The target is a Cro/CI family transcriptional regulator from Phenylobacterium sp. The site considered here lies toward its C-terminal end and consists of helices and their adjoining loops.

Target sequence: MQRSMLLSLPKETSVNIDTAIQAVGGKAALARKLGVTHQAVCLWSSQGYAPPQRAIQIAELSGVPGIALVSPTFRQMVHALMGD

The binder is a nanobody with this starting sequence: QVQLVESGGGSVQAGGSLRLSCAASGRTDSIALIAWFRQAPGKERENVAVIKWAGDRTYYAESVKGRFTISRDNAKNTVYLQMNSLKPEDTAVYYCAAFRTDSGTSIPASGFAYWGQGTQVTVSS

A model of the two together, with the target as the first chain:
């Protein structure tokens, strides 16, 4: 479910994997901090999300909430199971 | 901190069944969800099934619906994955993972913070 548009413009300037990449200083910087290839981070940026096993570490490094870093399908599943 | 130990993996012929177990210990009071993931060689880890720790809500990936069943034994802090009608494409290392809520925040962490070491499942044709 998307955020209410009442608060910001384009208000949900969506906090996502690219936000996290910028916060840590770029794709190469994130790759170094995680110990993964630059190609892996490029893939995550291209697809718009990171693998769920990486989300906690990326959140800690970037300050971006982990829920914003995982796929929309995974996010929807977590939301549905937690029951609001 | 939560420790997860998977067991029950092995080799089986196509059409066969296996039951995996994921035993949780430690700070289990903070677990919100337990999930099974699998990783085939050369592929990314993919979600297979999820169960809410304190309830009966479940989720299944489309590729396993109707064949796999996730369940929980409340008395043993153990989650099971019953795998029936196994196919060669189910061959993978199976991991359990725990998603917890962060105490003191209104936003739960979305990533799985704790992972087991995995158990190999091999399905031969």
């Amino acid at each position: 479910m998307q955020r209410s548009m009442l608060l910001s413009l384009p208000k949900e300037t969506s906090v996502n994997i690219d936000t996290a990449i910028q916060a840590v200083g770029g794709k190469a910087a994130l790759a170094r901090k995680l110990g993964v290839t630059h190609q892996a981070v490029c893939l995550w940026s291209s697809q718009g999300y990171a693998p769920p096993q990486r989300a906690i570490q990326i959140a800690e490094l970037s300050g971006v909430p982990g829920i914003a870093l995982v796929s929309p399908t995974f996010r929807q599943m977590v939301h549905a199971l937690m029951g609001d | 901190q939560v420790q997860l130990v998977e067991s029950g993996g092995g080799s089986v012929q196509a059409g066969g069944s296996l039951r995996l177990s994921c035993a949780a210990s430690g700070r289990t009071d903070s677990i919100a969800l337990i999930a099974w993931f699998r990783q085939a060689p050369g592929k990314e880890r993919e979600n297979v099934a999820v169960i809410k720790w304190a309830g009966d809500r479940t989720y299944y990936a489309e590729s396993v619906k109707g064949r796999f069943t996730i369940s929980r034994d409340n008395a043993k802090n153990t989650v099971y994955l019953q795998m029936n009608s196994l196919k060669p494409e189910d061959t993978a290392v199976y991991y359990c993972a725990a998603f917890r809520t962060d105490s003191g925040t209104s936003i739960p962490a979305s990533g799985f913070a704790y992972w087991g070491q995995g158990t190999q499942v091999t399905v031969s044709s």

Residues are numbered sequentially along each chain, not by an antibody scheme. At the start, the binder's CDR1 and CDR2 loops lie against target Met77, Ala80, Leu81 and Met82, CDR3 meets target Phe74 and Val78, and the framework reaches target Pro52, Gln53 and Phe74. All structures and outcomes here are computed, not measured. Each candidate is built from the best design so far, called the parent, and is compared with it.

The first candidate, S110L/G111N/F112R, alters CDR3. In the parent, Ser110 grazes target Ala55 and Gly66, Gly111 grazes Ala55, and Phe112 rests on target Phe74. The candidate ranks far higher and becomes the parent. The binder shifts, setting Leu110 against target Gly66, Ile67 and Phe74, while Asn111 hydrogen-bonds to the Gly66 backbone and Arg112 brushes target Ile56 and Glu60. Binder Phe99 also gains target Ile56, and binder Ile107 gains target His79 and Met82. Leucine plausibly suits its nonpolar surroundings better than serine, although the three substitutions are not separated here.

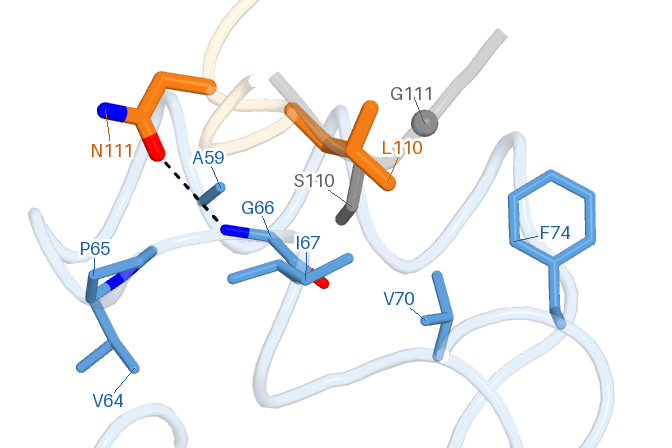
S110L and G111N near target Gly66, Ile67 and Phe74, with old side chains in gray, new ones in orange and target residues in blue. Dashes in these pictures mark polar contacts in a single prediction; a bond that most other predictions lack is treated as absent in the text.

L33V/I107P/A113I replaces Leu33, which touches target Val78, Leu81 and Met82; Ile107, which touches target His79 and Met82; and Ala113, which touches target Ile56. Predicted binding is greatly reduced, and the parent stays. No reliable bound arrangement emerges, so new contacts cannot be described. Shortening two side chains around target Met82 may be costly, and proline may also distort the loop.

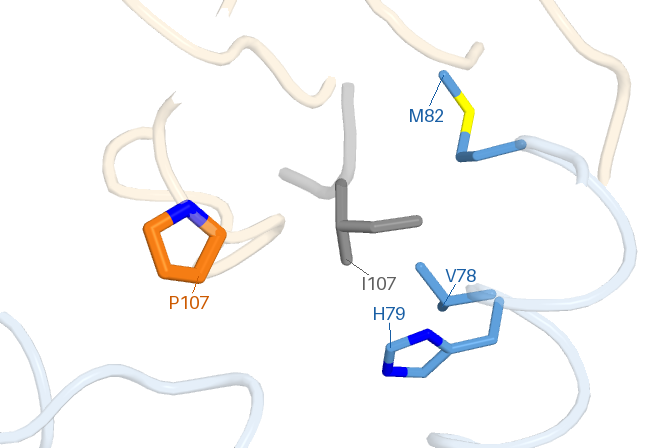
I107P overlaid on the parent's pose, beside target Val78, His79 and Met82.

The single substitution I107F changes the same isoleucine on target His79 and Met82. It is expected to help and is carried forward. Phe107 keeps both partners and adds target Ile67 and Val78, although binder Pro108 loses its contact with Val78. The larger ring probably spans more of this hydrophobic surface.

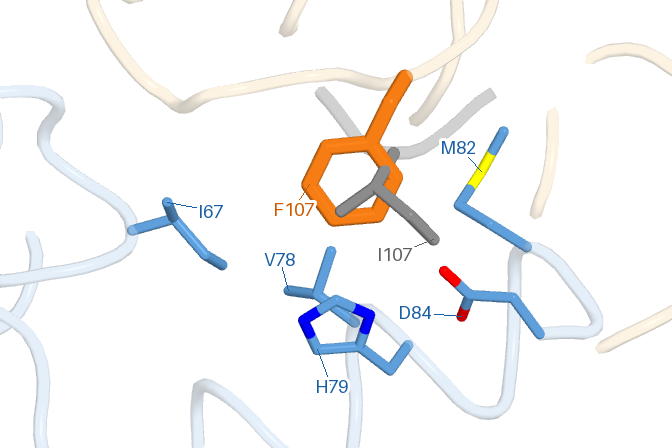
I107F among target Ile67, Val78, His79 and Met82.

L110I exchanges Leu110, now seated against target Gly66, Ile67, Val70 and Phe74, for its isomer. This candidate ranks far lower and is set aside. Ile110 retains target Gly66 and Ile67 and picks up Ile56, but misses Val70 and Phe74; binder Pro108 regains target Val78. Since the isomers are similarly hydrophobic, shape is the likely explanation. Leucine branches farther from the backbone and may therefore reach surface that isoleucine cannot.

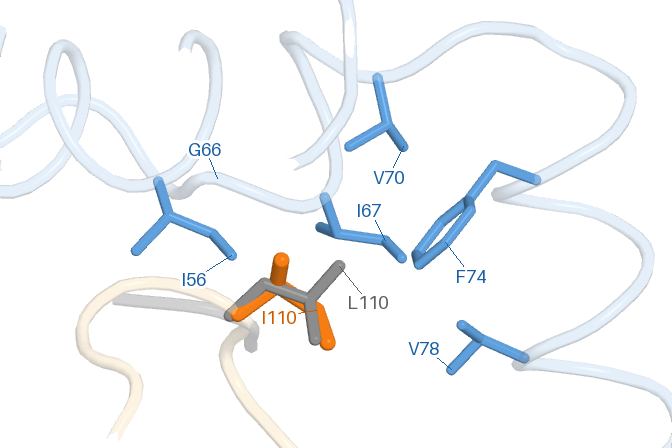
L110I with target Ile56, Gly66, Ile67, Val70 and Phe74.

L33Q/L110I combines that substitution, again at target Gly66, Ile67, Val70 and Phe74, with a change to the leucine on target Val78, Leu81 and Met82. The pair is predicted to diminish binding sharply and is not kept. The binder cannot be placed with confidence. L110I is already unfavorable alone, and a polar glutamine among nonpolar neighbors may add to the loss.

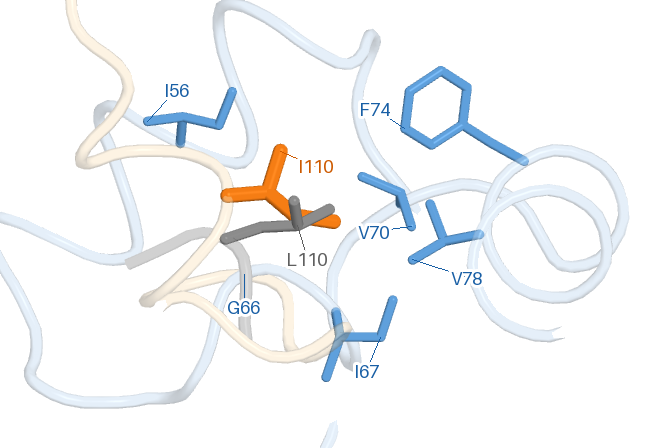
L110I superimposed on the parent's pose, near target Ile67, Val70 and Phe74.

In L33E/R57K/Y59F, Leu33 changes along with two CDR2 residues. All three touch target Leu81; Arg57 also hydrogen-bonds to the backbone of target Ala80 and Leu81, and Tyr59 lies on target Met77. The result ranks far below the parent, which is retained. No dependable complex is predicted. Burying the charge of glutamate would be costly, and lysine may not reproduce the hydrogen bonds of arginine, but neither effect is isolated.

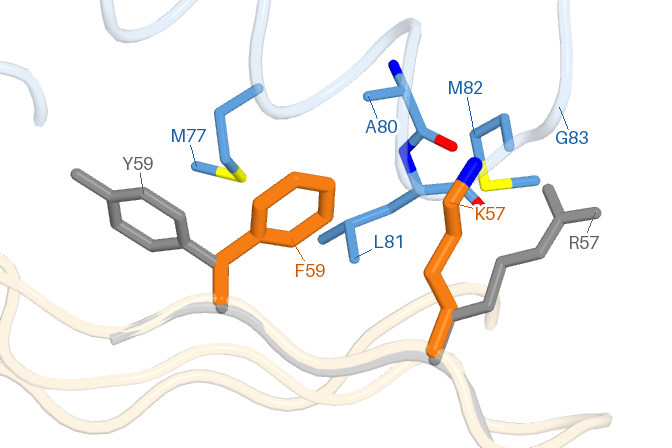
R57K and Y59F overlaid on the parent's pose, beside target Met77, Ala80 and Leu81.

K52G removes the CDR2 side chain that lies against target Met82. It is expected to hurt considerably, so lysine stays. Gly52 makes no persistent contact with the target. The hydrocarbon portion of lysine probably helps cover the methionine, and glycine may also loosen the loop.

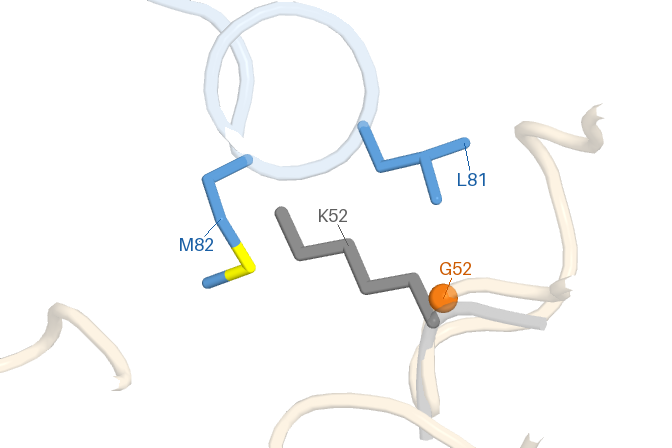
K52G next to target Leu81 and Met82.

F107K/L110S/R112F puts lysine in place of the ring on target Ile67, Val78, His79 and Met82. It also restores the starting residues at Leu110, which touches target Gly66, Ile67, Val70 and Phe74, and at Arg112, which skims target Ile56 and Glu60. Predicted binding is much reduced, and the candidate is dropped. Its placement is uncertain, plausibly because two large hydrophobic side chains become polar at once.

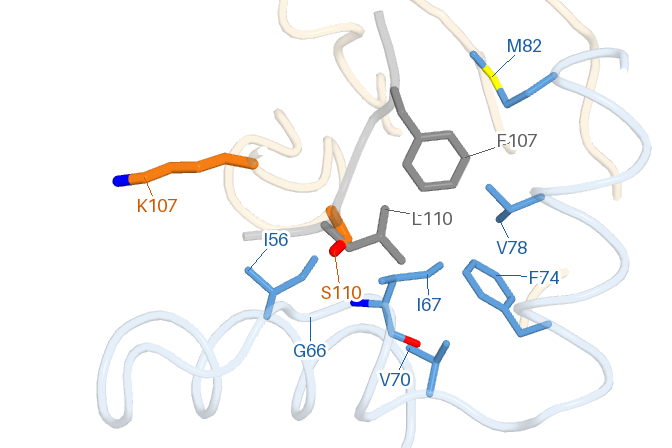
L110S and F107K with target Ile67, Val70, Phe74, Val78 and Met82.

L33R/V50A/R112Q changes that lightly engaged Arg112 together with Leu33, on target Val78, Leu81 and Met82, and Val50, on target Met77 and Leu81. It ranks much lower, leaving the parent in place. There is no trustworthy structure to inspect. A charge at position 33 and a smaller side chain at position 50 could both spoil the packing around target Leu81.

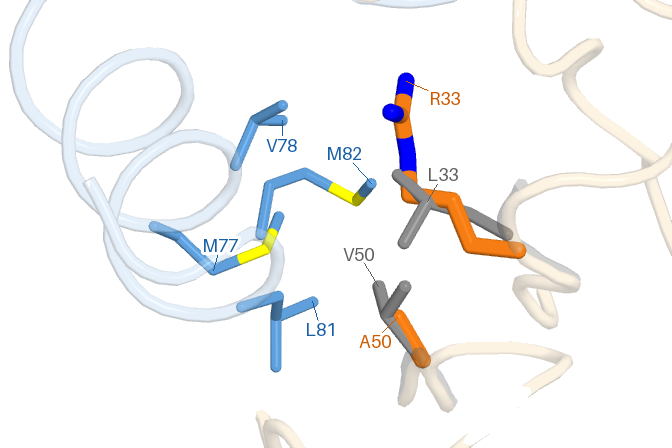
L33R and V50A laid onto the parent's pose, facing target Met77, Val78, Leu81 and Met82.

F99N/L110Y removes the ring that contacts target Ile56 and introduces one where leucine meets target Gly66, Ile67, Val70 and Phe74. Together these substitutions are expected to hurt badly, and neither is kept. The prediction settles on no clear binding mode. Asparagine may cover Ile56 poorly, while tyrosine may be too bulky for the space that leucine fills.

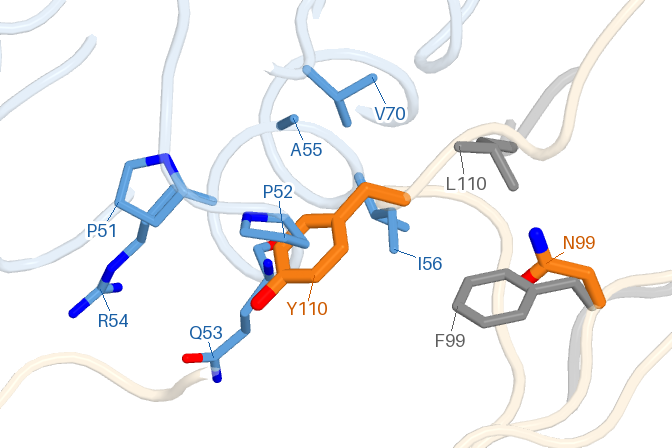
L110Y and F99N overlaid on the parent's pose, with target Pro52, Gln53, Ile56 and Val70.

V50F/R57I enlarges the valine on target Met77 and Leu81 and replaces the arginine bonded to the backbone of target Ala80 and Leu81. The candidate ranks far lower and is discarded. The binder adopts a different pose, with Phe50 against target Gln76, Met77 and Ala80, and Ile57 without a stable partner. The isoleucine side chain cannot form hydrogen bonds, and the added ring may push the binder out of position.

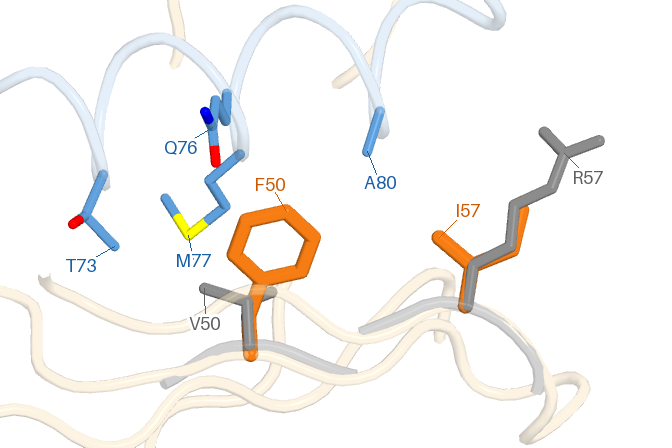
V50F and R57I near target Gln76, Met77 and Ala80, with the parent laid onto the new pose.

L110N places an amide of roughly leucine's size at the position touching target Gly66, Ile67, Val70 and Phe74. Predicted binding is strongly reduced, so leucine remains. No convincing complex is found. Asparagine branches at the same atom as leucine, which suggests that a similar outline is insufficient without hydrophobic character.

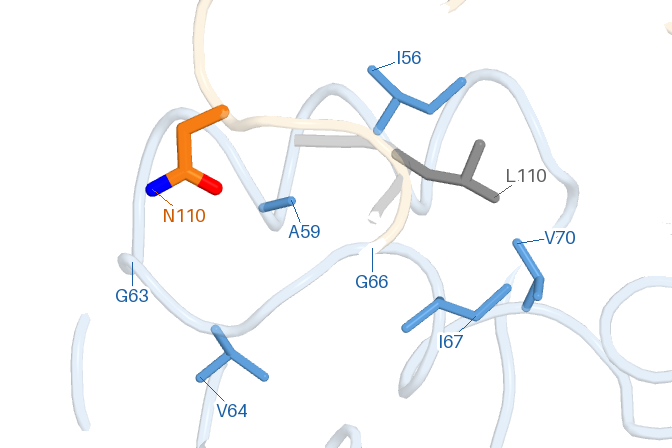
L110N superimposed on the parent's pose, near target Ile56, Gly66, Ile67 and Val70.

F107K/A109L/N111G alters three CDR3 residues. Phe107 covers target Ile67, Val78, His79 and Met82; Ala109 forms backbone-to-backbone hydrogen bonds with target Gly66 and Ile67; and Asn111 now only skirts target Ile56, Ala59, Glu60 and Val64 through Gly66. The combination is predicted to diminish binding greatly and is not adopted. Its bound geometry is unresolved. Losing the ring at position 107 is a plausible cause, although F107K is not tested alone.

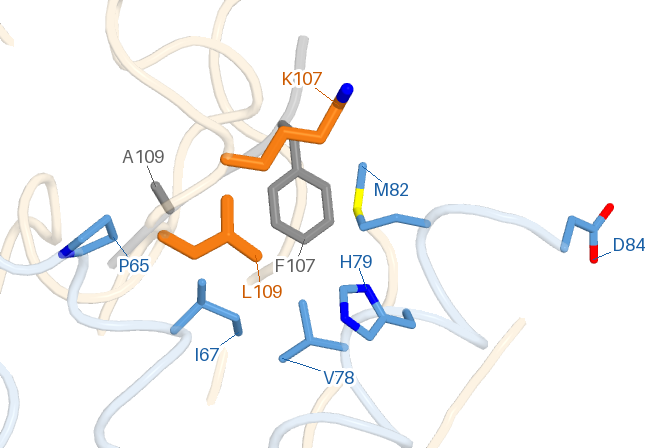
F107K and A109L with target Pro65, Ile67, Val78, His79 and Met82.

L110Y by itself replaces the leucine on target Gly66, Ile67, Val70 and Phe74, this time with binder Phe99 intact. It ranks far lower, and the parent stands. The binder again lacks a reliable placement. Tyrosine is thus sufficient for a large predicted loss, perhaps because its rigid ring and hydroxyl fit this patch poorly.

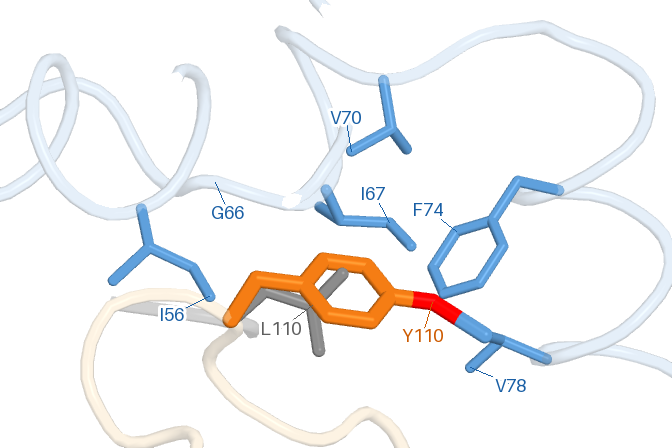
L110Y beside target Gly66, Ile67, Val70 and Phe74.

K52R/T101Y changes Lys52, which lies on target Met82, and Thr101, a CDR3 residue with no consistent target contact. The pair is predicted to boost binding, and this candidate becomes the parent. Arg52 keeps the Met82 contact and adds a hydrogen bond to the backbone of target Leu81, while Tyr101 also settles against Met82. The new bond, the fuller enclosure of the methionine, or both may account for the gain.

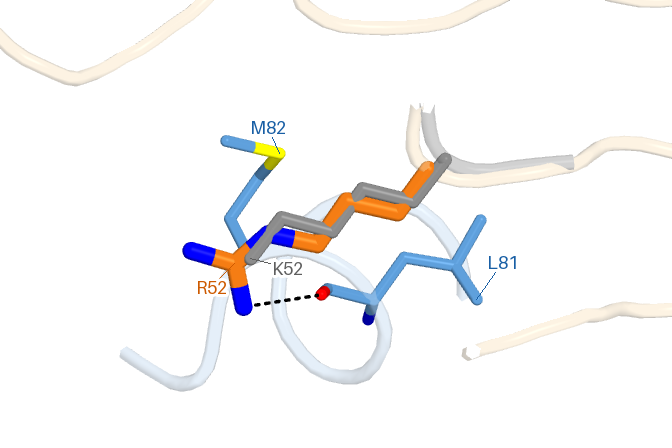
K52R beside target Leu81 and Met82.

Y59F/A109T removes the hydroxyl from the tyrosine on target Met77 and Leu81 and enlarges the alanine whose backbone pairs with target Gly66 and Ile67. Predicted binding is essentially unchanged, so the parent is kept. Both positions preserve their contacts, as is reasonable if one acts through its ring and the other through its backbone. Binder Glu44 gains target Pro51 and binder Asn111 bonds to the Gly66 backbone, without evident net benefit.

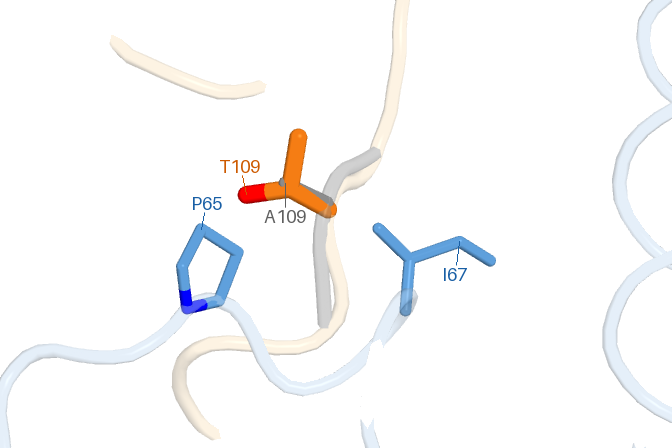
A109T next to target Pro65 and Ile67.

L110S returns the leucine on target Gly66, Ile67, Val70 and Phe74 to serine, with no accompanying change. The reversion is expected to hurt severely and is rejected. No well-defined complex results. Serine is presumably too small and polar to cover the patch, supporting the inference that leucine contributes to the first candidate's gain.

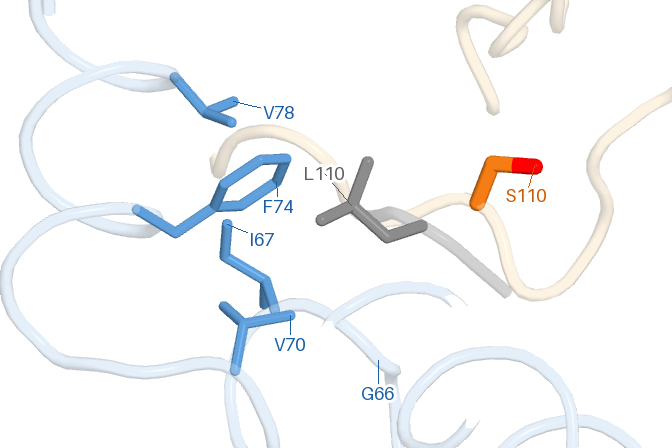
L110S overlaid on the parent's pose, with target Gly66, Ile67, Val70 and Phe74.

Y59V/L110I introduces beta-branched residues in place of Tyr59, on target Met77 and Leu81, and Leu110, on target Gly66, Ile67, Val70 and Phe74. The candidate ranks much lower and is not carried forward. Val59 keeps its partners and adds target Ala80, but Ile110 again misses Val70 and Phe74. Binder Ala32 and Leu33 both lose target Met82, and Leu33 also loses Val78. Gains elsewhere, including binder Phe37 on target Phe74, do not appear to compensate. Given its earlier result, L110I could explain much of the decline.

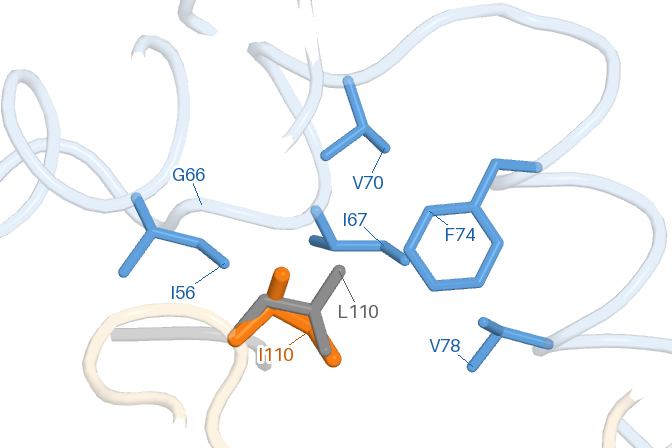
L110I among target Gly66, Ile67, Val70, Phe74 and Val78.

L33F/P108K replaces the leucine on target Val78, Leu81 and Met82 and the proline that now touches Met82. Predicted binding is reduced, and the parent is retained. Phe33 holds Val78 and Leu81 but loses Met82, and Lys108 only brushes target Pro65. Binder Phe107 loses target Ile67 and Val78, and binder Tyr59 loses target Leu81, although binder Glu44, Arg52 and Tyr101 gain contacts. Either substitution may disturb the close fit around the methionine.

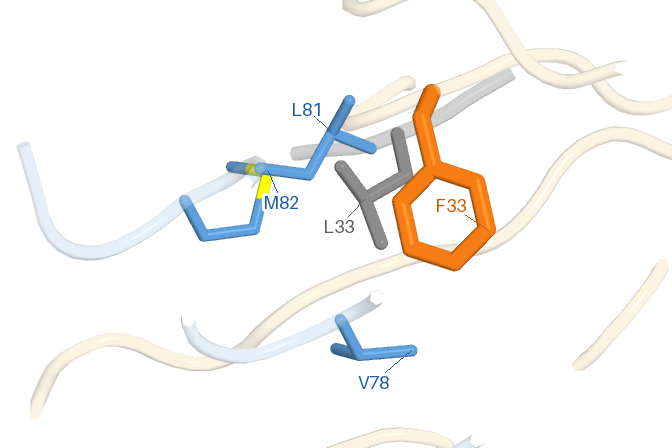
L33F facing target Val78, Leu81 and Met82.

The best design overall carries K52R/T101Y/I107F/S110L/G111N/F112R. It ranks far higher than the starting nanobody, and its interface is predicted with confidence.

Final sequence: QVQLVESGGGSVQAGGSLRLSCAASGRTDSIALIAWFRQAPGKERENVAVIRWAGDRTYYAESVKGRFTISRDNAKNTVYLQMNSLKPEDTAVYYCAAFRYDSGTSFPALNRAYWGQGTQVTVSS

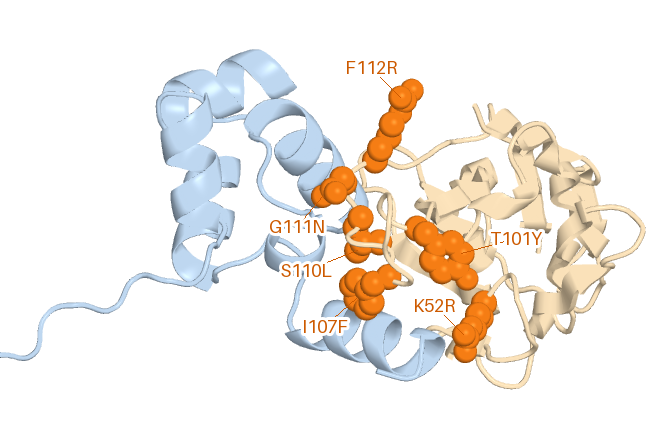
The whole final complex, with the target in pale blue, the binder in pale orange and side chains that differ from the start as orange spheres.

Against this target, the predictions favor closely fitted hydrophobic side chains on two neighboring patches. The first, formed by target Gly66, Ile67, Val70 and Phe74, favors leucine at binder position 110, where isoleucine, asparagine, tyrosine and serine each rank far lower. The second runs from target Met77 to Met82 and favors phenylalanine over isoleucine at binder position 107. It also favors a long side chain at position 52, with Arg52 and Tyr101 the best combination tried. Binder Leu33, Val50 and Arg57 on this patch, and Phe99 on target Ile56, appear worth keeping, although the evidence comes only from combined substitutions.

Polar contacts border these patches in the model: binder Arg52 and Arg57 bond to the backbone of target Leu81 and Ala80, the backbone of binder Ala109 pairs with target Gly66 and Ile67, and framework Glu44 forms a salt bridge with target Arg54. Phenylalanine at binder position 59 and threonine at 109 are tolerated together. The predictions disfavor replacing the central hydrophobic side chains with polar or charged ones, stripping away the cover on target Met82, or adding bulk where a smaller residue already fits.